# Mutating an antibody Fv against glutaredoxin

The target was glutaredoxin from Pseudomonadota.

Target sequence: MSNVVLYTKAYCPFCQRARALLDSKGVQYTNFDIGVQPELRDEMIAKAGGASTVPQIFINDEHIGGCDDMMAIEAQGQLDKKLNATQNA

Starting Fv, numbered sequentially along each chain: VH: EVQLVESGGGLVQPGGSLRLSCAASGFDISGYFLHWVRQAPGKGLEWVASIVPKLGLPYYADSVKGRFTISADTSKNTAYLQMNSLRAEDTAVYYCARYDYQGPGDIDGFAYWGQGTLVTVSS VL: DIQMTQSPSSLSASVGDRVTITCRASQSIGSYLAWYQQKPGKAPKLLIYSASSLQSGVPSRFSGSRSGTDFTLTISSLQPEDFATYYCQQDYGLPLTFGQGTKVEIK

This is the structural model for those sequences.
């Protein structure tokens, strides 16, 4: 079972696309809406190596990046491997 | 510098059609969240439609759904609003605006607007 | 739909006055609130985003705050160039909605 975390905003088409991909794979994830919880914005930026845009996506504490980054990993056939890594034995 | 220039407004009869254009310069529209916002004379602002051209995800206000179509031609760096079955209540200045949520400075709002183009729907 | 109720609808004030405009959301919207200034014949100008963040190039006399679903735009010392109509706008949910506007007139 992988630990998937997204930092998002409500009116964000790229956030919707990223969640749609994860939903299509049956992935459970934690979604932090940084407009509802603004105090999490600094946490996102720190974990994302200074990136301040949304979405920011983390799989098993690895920073994947944003929507385009996750889509690229999917297009390379490598996203399922990251999602299925045995982190919670 | 970022600029948005609307064109295509004018006088049209009820039931008629118009196509508005929003020519962008200073940025590539493909990855930006572009909007049409209108303002009836002497009235407030009303969101009409939006699109991210790269994603092809259009959104519409209920008042225009089925009648208006937002689109983009990234090769011309231009967004469009096709308005069909126009009604008197569609009379407004139509603004093209760029909503920044992934742009520089982590801004959440309409940071860039065009000058507007007037659409008058009258017999 | 999320209704944004803005008050007052208009006000008159003197140069140097503190001006407060309020906007109430019909539901919780977090900090998803922006403020715009619009002068006659011009497009709106973004003043405040994310409830309280000041847009670049906007004078520091403008500030925004939130208390629950109540949002406030404050002009600490009104200037002659601040004659305009002010709108709040929520970007929490579709459809995006604006308040009805507050016209500020300088005495």
């Amino acid at each position: 079972m992988s630990n998937v975390v997204l930092y998002t905003k409500a009116y964000c088409p790229f956030c919707q696309r990223a969640r749609a991909l994860l939903d299509s794979k049956g992935v459970q994830y934690t979604n932090f809406d940084i407009g509802v919880q603004p105090e999490l914005r600094d946490e996102m930026i720190a974990k994302a190596g200074g990136a301040s845009t949304v979405p920011q996506i983390f799989i098993n504490d690895e920073h994947i990046g944003g929507c385009d980054d996750m889509m690229a990993i999917e297009a390379q056939g490598q996203l399922d491997k990251k999602l299925n890594a045995t982190q919670n034995a | 510098e970022v600029q948005l220039v609307e064109s295509g407004g004018g006088l049209v009869q009820p039931g008629g059609s118009l196509r508005l254009s929003c020519a962008a310069s200073g940025f590539d529209i493909s990855g930006y969240f572009l909007h049409w916002v209108r303002q009836a004379p002497g009235k407030g602002l009303e969101w009409v439609a939006s699109i991210v051209p790269k994603l092809g995800l259009p959104y519409y206000a209920d008042s225009v759904k089925g009648r208006f179509t937002i689109s983009a031609d990234t090769s011309k760096n231009t967004a469009y609003l096709q308005m069909n079955s126009l009604r008197a209540e569609d009379t407004a200045v139509y603004y093209c605006a760029r909503y920044d949520y992934q742009g520089p400075g982590d801004i959440d709002g309409f940071a860039y607007w065009g000058q507007g183009t007037l659409v008058t729907v009258s017999s | 739909d999320i209704q944004m109720t803005q008050s007052p609808s208009s006000l008159s004030a003197s140069v140097g006055d503190r001006v407060t405009i309020t906007c109430r959301a019909s539901q919780s919207i977090g900090s998803y609130l922006a403020w715009y200034q619009q002068k006659p014949g011009k497009a709106p100008k973004l003043l405040i985003y994310s409830a309280s963040s000041l847009q670049s190039g906007v004078p520091s006399r403008f500030s925004g705050s939130r208390s629950g679903t109540d949002f406030t735009l404050t002009i600490s010392s009104l200037q002659p160039e601040d004659f305009a109509t002010y709108y709040c706008q929520q970007d929490y949910g579709l459809p995006l909605t604006f308040g009805q506007g507050t016209k500020v007139e300088i005495k």

All structures were predicted, and every change in binding was computed from them rather than measured.

## Trial 1: Heavy-chain F33I and V52M

The calculation strongly disfavored heavy-chain F33I and V52M together. In the starting design, Phe33 of CDR-H1 lay against target Tyr11 and Pro13, while Val52 of CDR-H2 met target Pro13 and Phe14. The mutant could not be placed reliably, leaving its contacts unknown and neither mutation individually to blame. The starting Fv remained the working design.

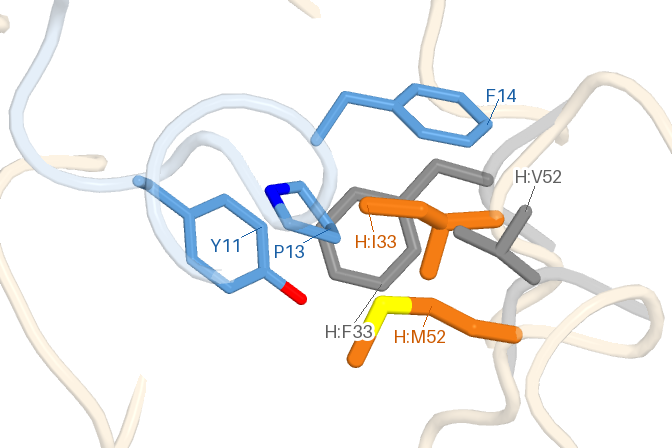
Heavy-chain F33I and V52M beside target Tyr11, Pro13 and Phe14, with old side chains gray, new ones orange and target residues blue. These views use one predicted model apiece and draw its polar contacts as dashes; the discussion ignores those that don't recur across predictions.

## Trial 2: Heavy-chain H35Y and light-chain Y92L

Pairing heavy-chain H35Y with light-chain Y92L was also strongly disfavored. His35 in CDR-H1 had touched and hydrogen-bonded to target Tyr11, and Tyr92 in CDR-L3 had rested against target Ala10. No dependable complex emerged, so crowding by the larger tyrosine and poorer packing by leucine were only possible explanations.

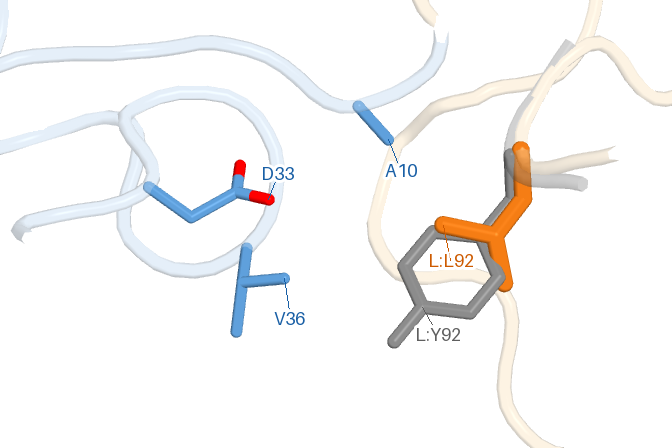
Light-chain Y92L with target Ala10, Asp33 and Val36.

## Trial 3: Heavy-chain F33L

On its own, heavy-chain F33L was heavily disfavored by the calculation. It removed the ring that had covered target Tyr11 and Pro13, and the binding geometry became uncertain. Since leucine is also nonpolar, hydrophobicity alone was apparently insufficient here.

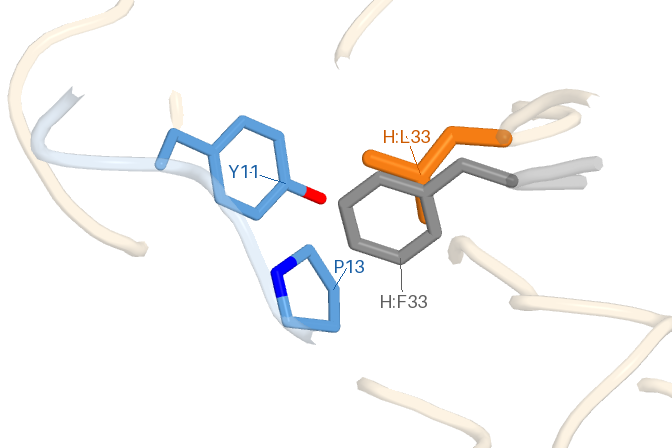
Heavy-chain F33L with target Tyr11 and Pro13.

## Trial 4: Heavy-chain K54G

The calculation disfavored heavy-chain K54G. Lys54 in CDR-H2 had formed a salt bridge with target Asp68, whereas glycine made no consistent contact. Heavy-chain Tyr59 also lost its hydrogen bond to target Gln16. Removing the charge pair probably mattered, and glycine may have loosened the loop as well.

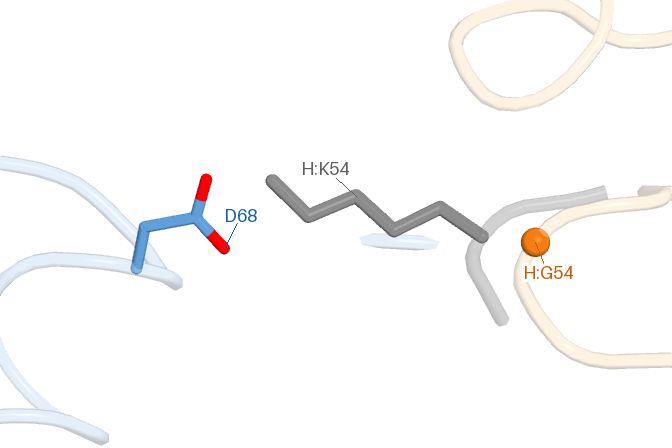
Heavy-chain K54G with target Asp68.

## Trial 5: Light-chain Y32L

Light-chain Y32L was disfavored by a wide margin. Tyr32 in CDR-L1 had nestled against target Lys9, Ala10, Asp33 and Gly35, hydrogen-bonding to that aspartate and to the backbone of Ala10 and Gly35. Leucine offers neither a flat ring nor a hydroxyl, which plausibly explained why the mutant had no reliably predicted position.

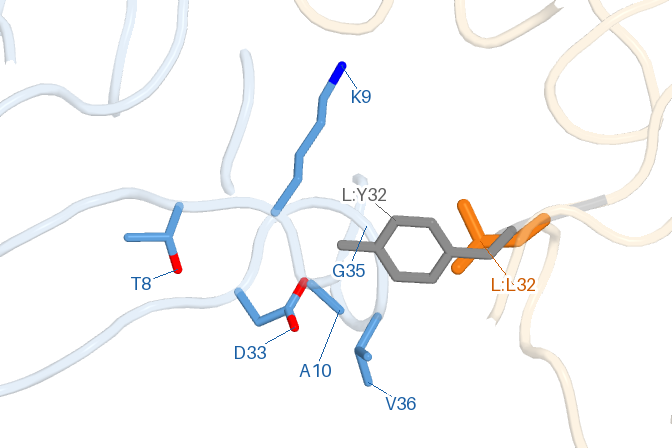
Light-chain Y32L with target Lys9, Ala10, Asp33 and Gly35.

## Trial 6: Heavy-chain K54H and light-chain L96V

The combination of heavy-chain K54H and light-chain L96V was disfavored. His54 touched target Phe14 but replaced the salt bridge to target Asp68 with a hydrogen bond. In CDR-L3, Val96 still met target Tyr11, as leucine had.

Heavy-chain Ser50 lost its hydrogen bond to that tyrosine, while heavy-chain Tyr101 and light-chain Asp91 gained contacts. Weaker charge pairing may have outweighed those gains, although the mutations were not separated.

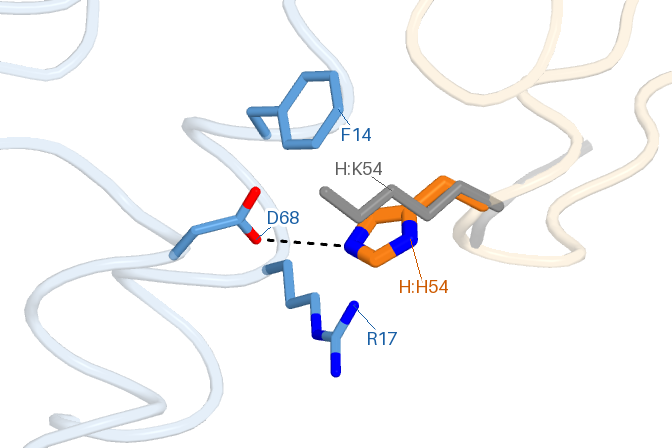
Heavy-chain K54H with target Phe14, Arg17 and Asp68.

## Trial 7: Light-chain L96Y

Light-chain L96Y came out disfavored in the calculation. Leucine had fitted against target Tyr11, but the larger tyrosine only grazed it. Heavy-chain His35 and Ser50 lost their hydrogen bonds to Tyr11, and His35 lost its packing too, suggesting that added bulk disturbed the surrounding pocket.

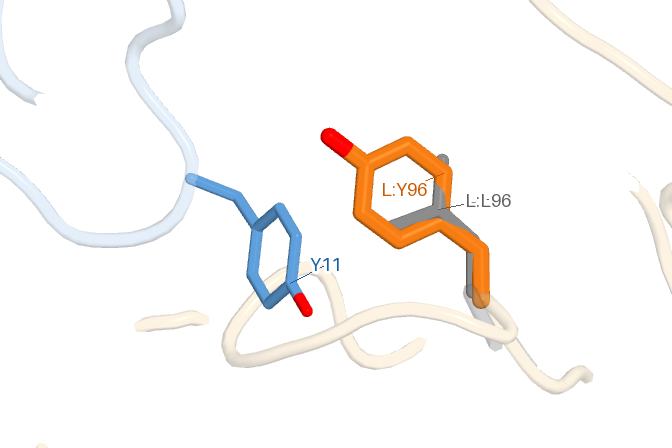
Light-chain L96Y with target Tyr11.

## Trial 8: Light-chain G30Y

The calculation favored light-chain G30Y, which entered the working design. Gly30 in CDR-L1 had scarcely reached target Gly35 and Val36, whereas the new ring lay against Val36.

Heavy-chain Tyr101 gained a backbone hydrogen bond to target Lys9 and contact with target Val54, and light-chain Asp91 met target Tyr11. The added contacts apparently outweighed the loss of hydrogen bonding between light-chain Ser31 and target Gly35.

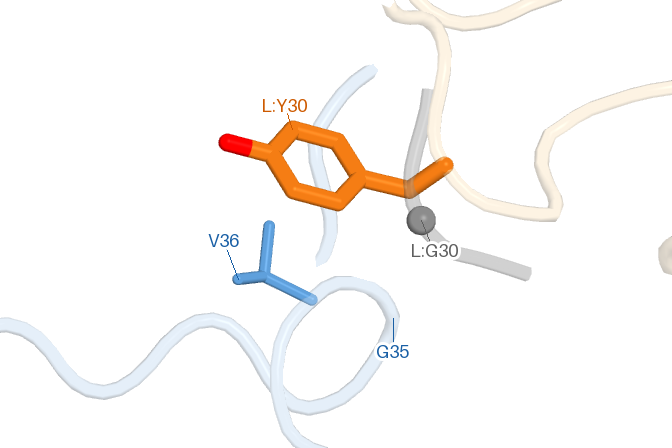
Light-chain G30Y with target Gly35 and Val36.

## Trial 9: Light-chain Y92N

Against the updated working design, light-chain Y92N was disfavored. The smaller, polar asparagine hardly reached target Ala10, where tyrosine had packed. Heavy-chain Gln102 gained contact with target Phe14 but lost its packing against target Thr53 and its hydrogen bond to the target Val54 backbone. Heavy-chain Tyr101 also lost its bond to target Lys9, so the missing ring may have helped seat the wider interface.

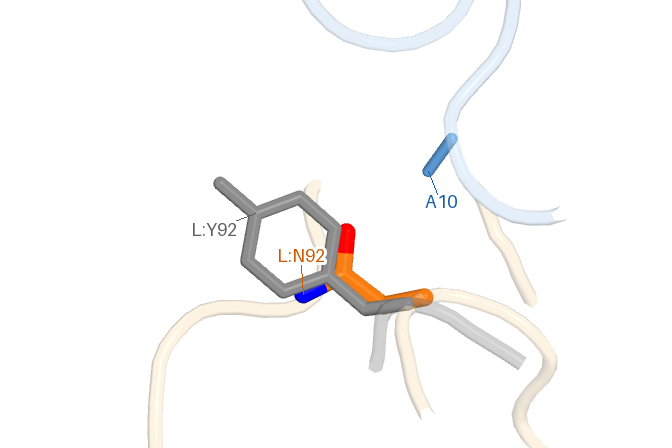
Light-chain Y92N with target Ala10.

## Trial 10: Heavy-chain F33D

Heavy-chain F33D was favored by the calculation and carried forward. Aspartate gave up phenylalanine's contact with target Pro13 but stayed against target Tyr11 and added a hydrogen bond to it. A carboxylate is a good partner for a tyrosine hydroxyl, which probably explained the advantage. It came despite heavy-chain Tyr101 losing contact with target Val54, and Gln102 of the same loop losing its hydrogen bond there.

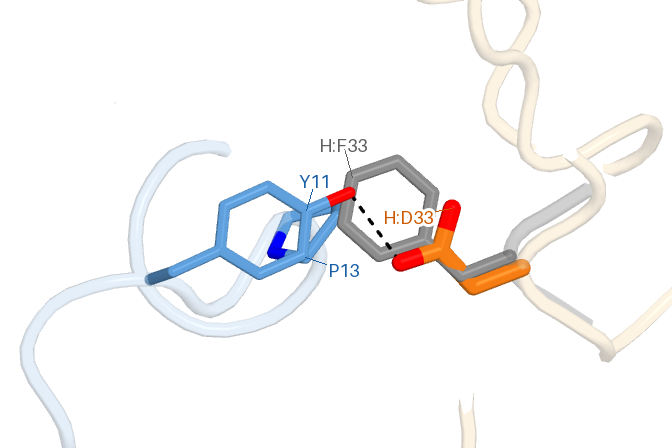
Heavy-chain F33D with target Tyr11 and Pro13.

## Trial 11: Heavy-chain Y99D

The calculation disfavored heavy-chain Y99D. Tyr99 in CDR-H3 had pressed against target Tyr11, while aspartate only brushed it, and heavy-chain His35 lost its hydrogen bond to the same residue. This side of the pocket seemed to need a broad packing surface more than another carboxylate.

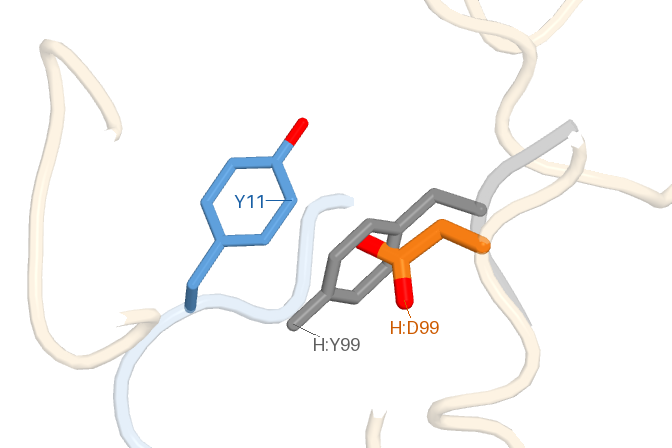
Heavy-chain Y99D with target Tyr11.

## Trial 12: Heavy-chain D33V

Heavy-chain D33V proved strongly disfavored. Valine touched target Pro13 but lost aspartate's packing and hydrogen bond with target Tyr11. Although heavy-chain Tyr101 gained contacts with Tyr11, heavy-chain His35 and Tyr59 lost hydrogen bonds, and heavy-chain Leu55 parted from Pro13. Together with F33L, this suggested that aliphatic side chains engaged Tyr11 poorly from here.

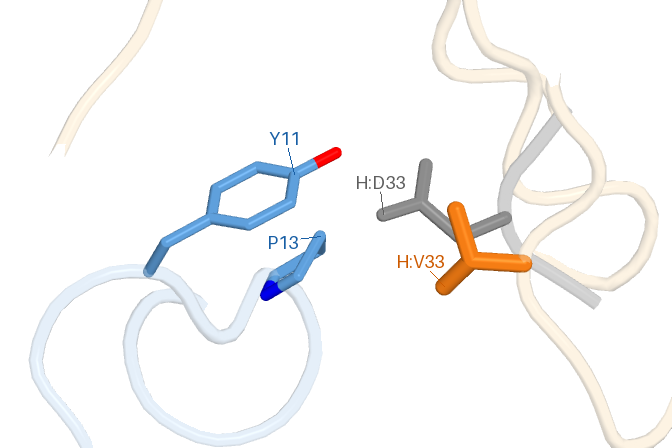
Heavy-chain D33V with target Tyr11 and Pro13.

## Trial 13: Light-chain Y92K

Light-chain Y92K was disfavored by the calculation. Lys92 formed a backbone-to-backbone hydrogen bond with target Tyr11, which heavy-chain Tyr101 now touched, but the packing against target Ala10 disappeared. As with asparagine, losing the ring's fit seemed to cost more than the new contacts returned.

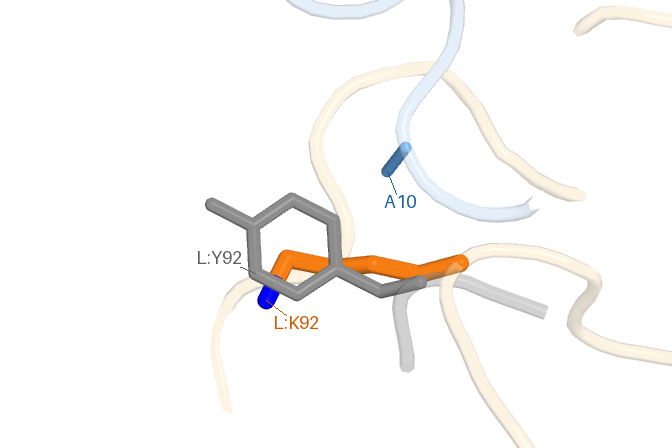
Light-chain Y92K with target Ala10.

## Trial 14: Heavy-chain D33S and Q102D

Together, heavy-chain D33S and Q102D were strongly disfavored. Ser33 kept a hydrogen bond to target Tyr11 but no longer packed against it. In CDR-H3, Gln102 had leaned on target Lys9 and Val54. Its replacement formed salt bridges with target Lys9 and Arg41, touched target Thr53 and Val54, and hydrogen-bonded to the latter's backbone.

These contacts did not explain so large a setback. Lost packing or the cost of burying a charge may have contributed, but neither mutation was tested alone.

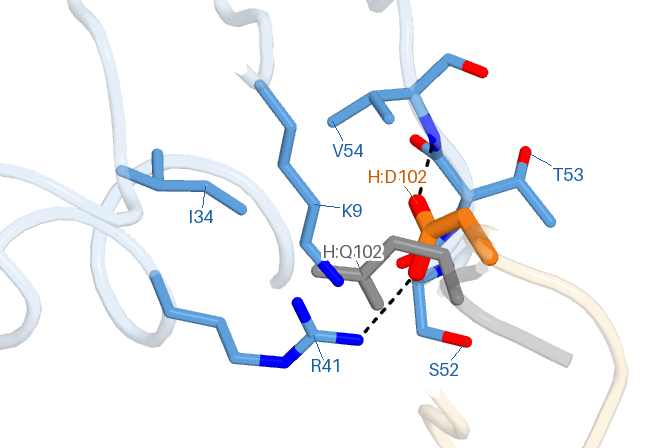
Heavy-chain Q102D with target Lys9, Arg41, Thr53 and Val54.

## Trial 15: Heavy-chain Q102G and G105E

Heavy-chain Q102G and G105E were favored as a pair and joined the working design. Gly102 gave up glutamine's packing and only skimmed target Lys9 and Ser52, while position 105 made no lasting contact before or after.

Between them, the backbone of heavy-chain Gly103 gained hydrogen bonds to target Arg41 and the target Ser52 backbone, and that of heavy-chain Pro104 also bonded to Arg41. CDR-H3 probably settled into a better-fitting shape, though neither mutation could be credited separately.

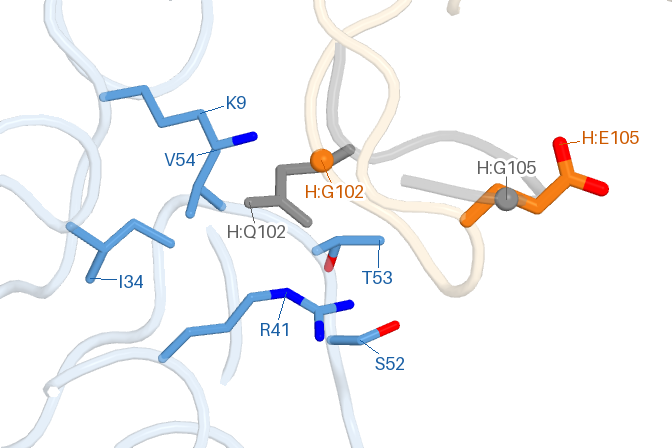
Heavy-chain Q102G and G105E with target Lys9, Arg41, Ser52 and Val54.

## The final design and what the target wants

The best design carried light-chain G30Y and heavy-chain F33D, Q102G and G105E. The calculation strongly favored it over the start, and its interface was predicted with confidence.

Final sequence: VH: EVQLVESGGGLVQPGGSLRLSCAASGFDISGYDLHWVRQAPGKGLEWVASIVPKLGLPYYADSVKGRFTISADTSKNTAYLQMNSLRAEDTAVYYCARYDYGGPEDIDGFAYWGQGTLVTVSS VL: DIQMTQSPSSLSASVGDRVTITCRASQSIYSYLAWYQQKPGKAPKLLIYSASSLQSGVPSRFSGSRSGTDFTLTISSLQPEDFATYYCQQDYGLPLTFGQGTKVEIK

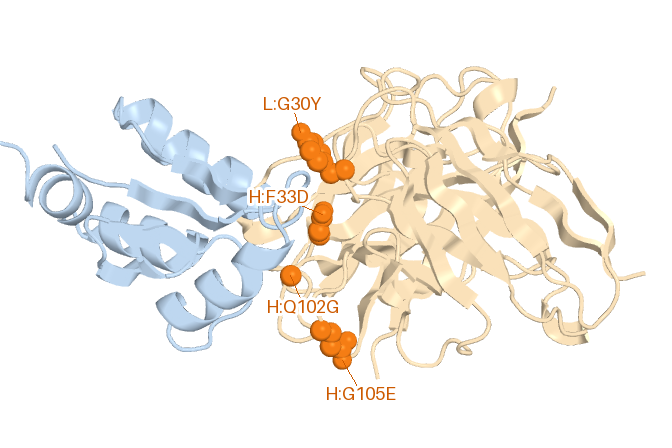
The final complex, with the target pale blue, the binder pale orange and side chains that differ from the start as orange spheres.

The predictions favored a close-fitting, partly polar pocket around target Tyr11. Heavy-chain Asp33 and His35 supplied hydrogen bonds, while heavy-chain Tyr99 and light-chain Leu94 and Leu96 supplied packing. Nearby, nonpolar heavy-chain Val52 and Leu55 covered target Pro13 and Phe14, and positively charged heavy-chain Lys54 paired with target Asp68.

They also favored tyrosines at light-chain positions 30, 32 and 92, against the target surface around Ala10, Gly35 and Val36. Target Lys9 and Arg41 were met by acidic heavy-chain Asp106 and Asp108, which were never varied, with the CDR-H3 backbone also bonding to Arg41.

By these predictions, the changes to avoid were aliphatic residues at heavy-chain position 33, removal of the charge at heavy-chain 54, extra bulk at light-chain 96, and loss of the rings at heavy-chain 99 or light-chain 32 and 92.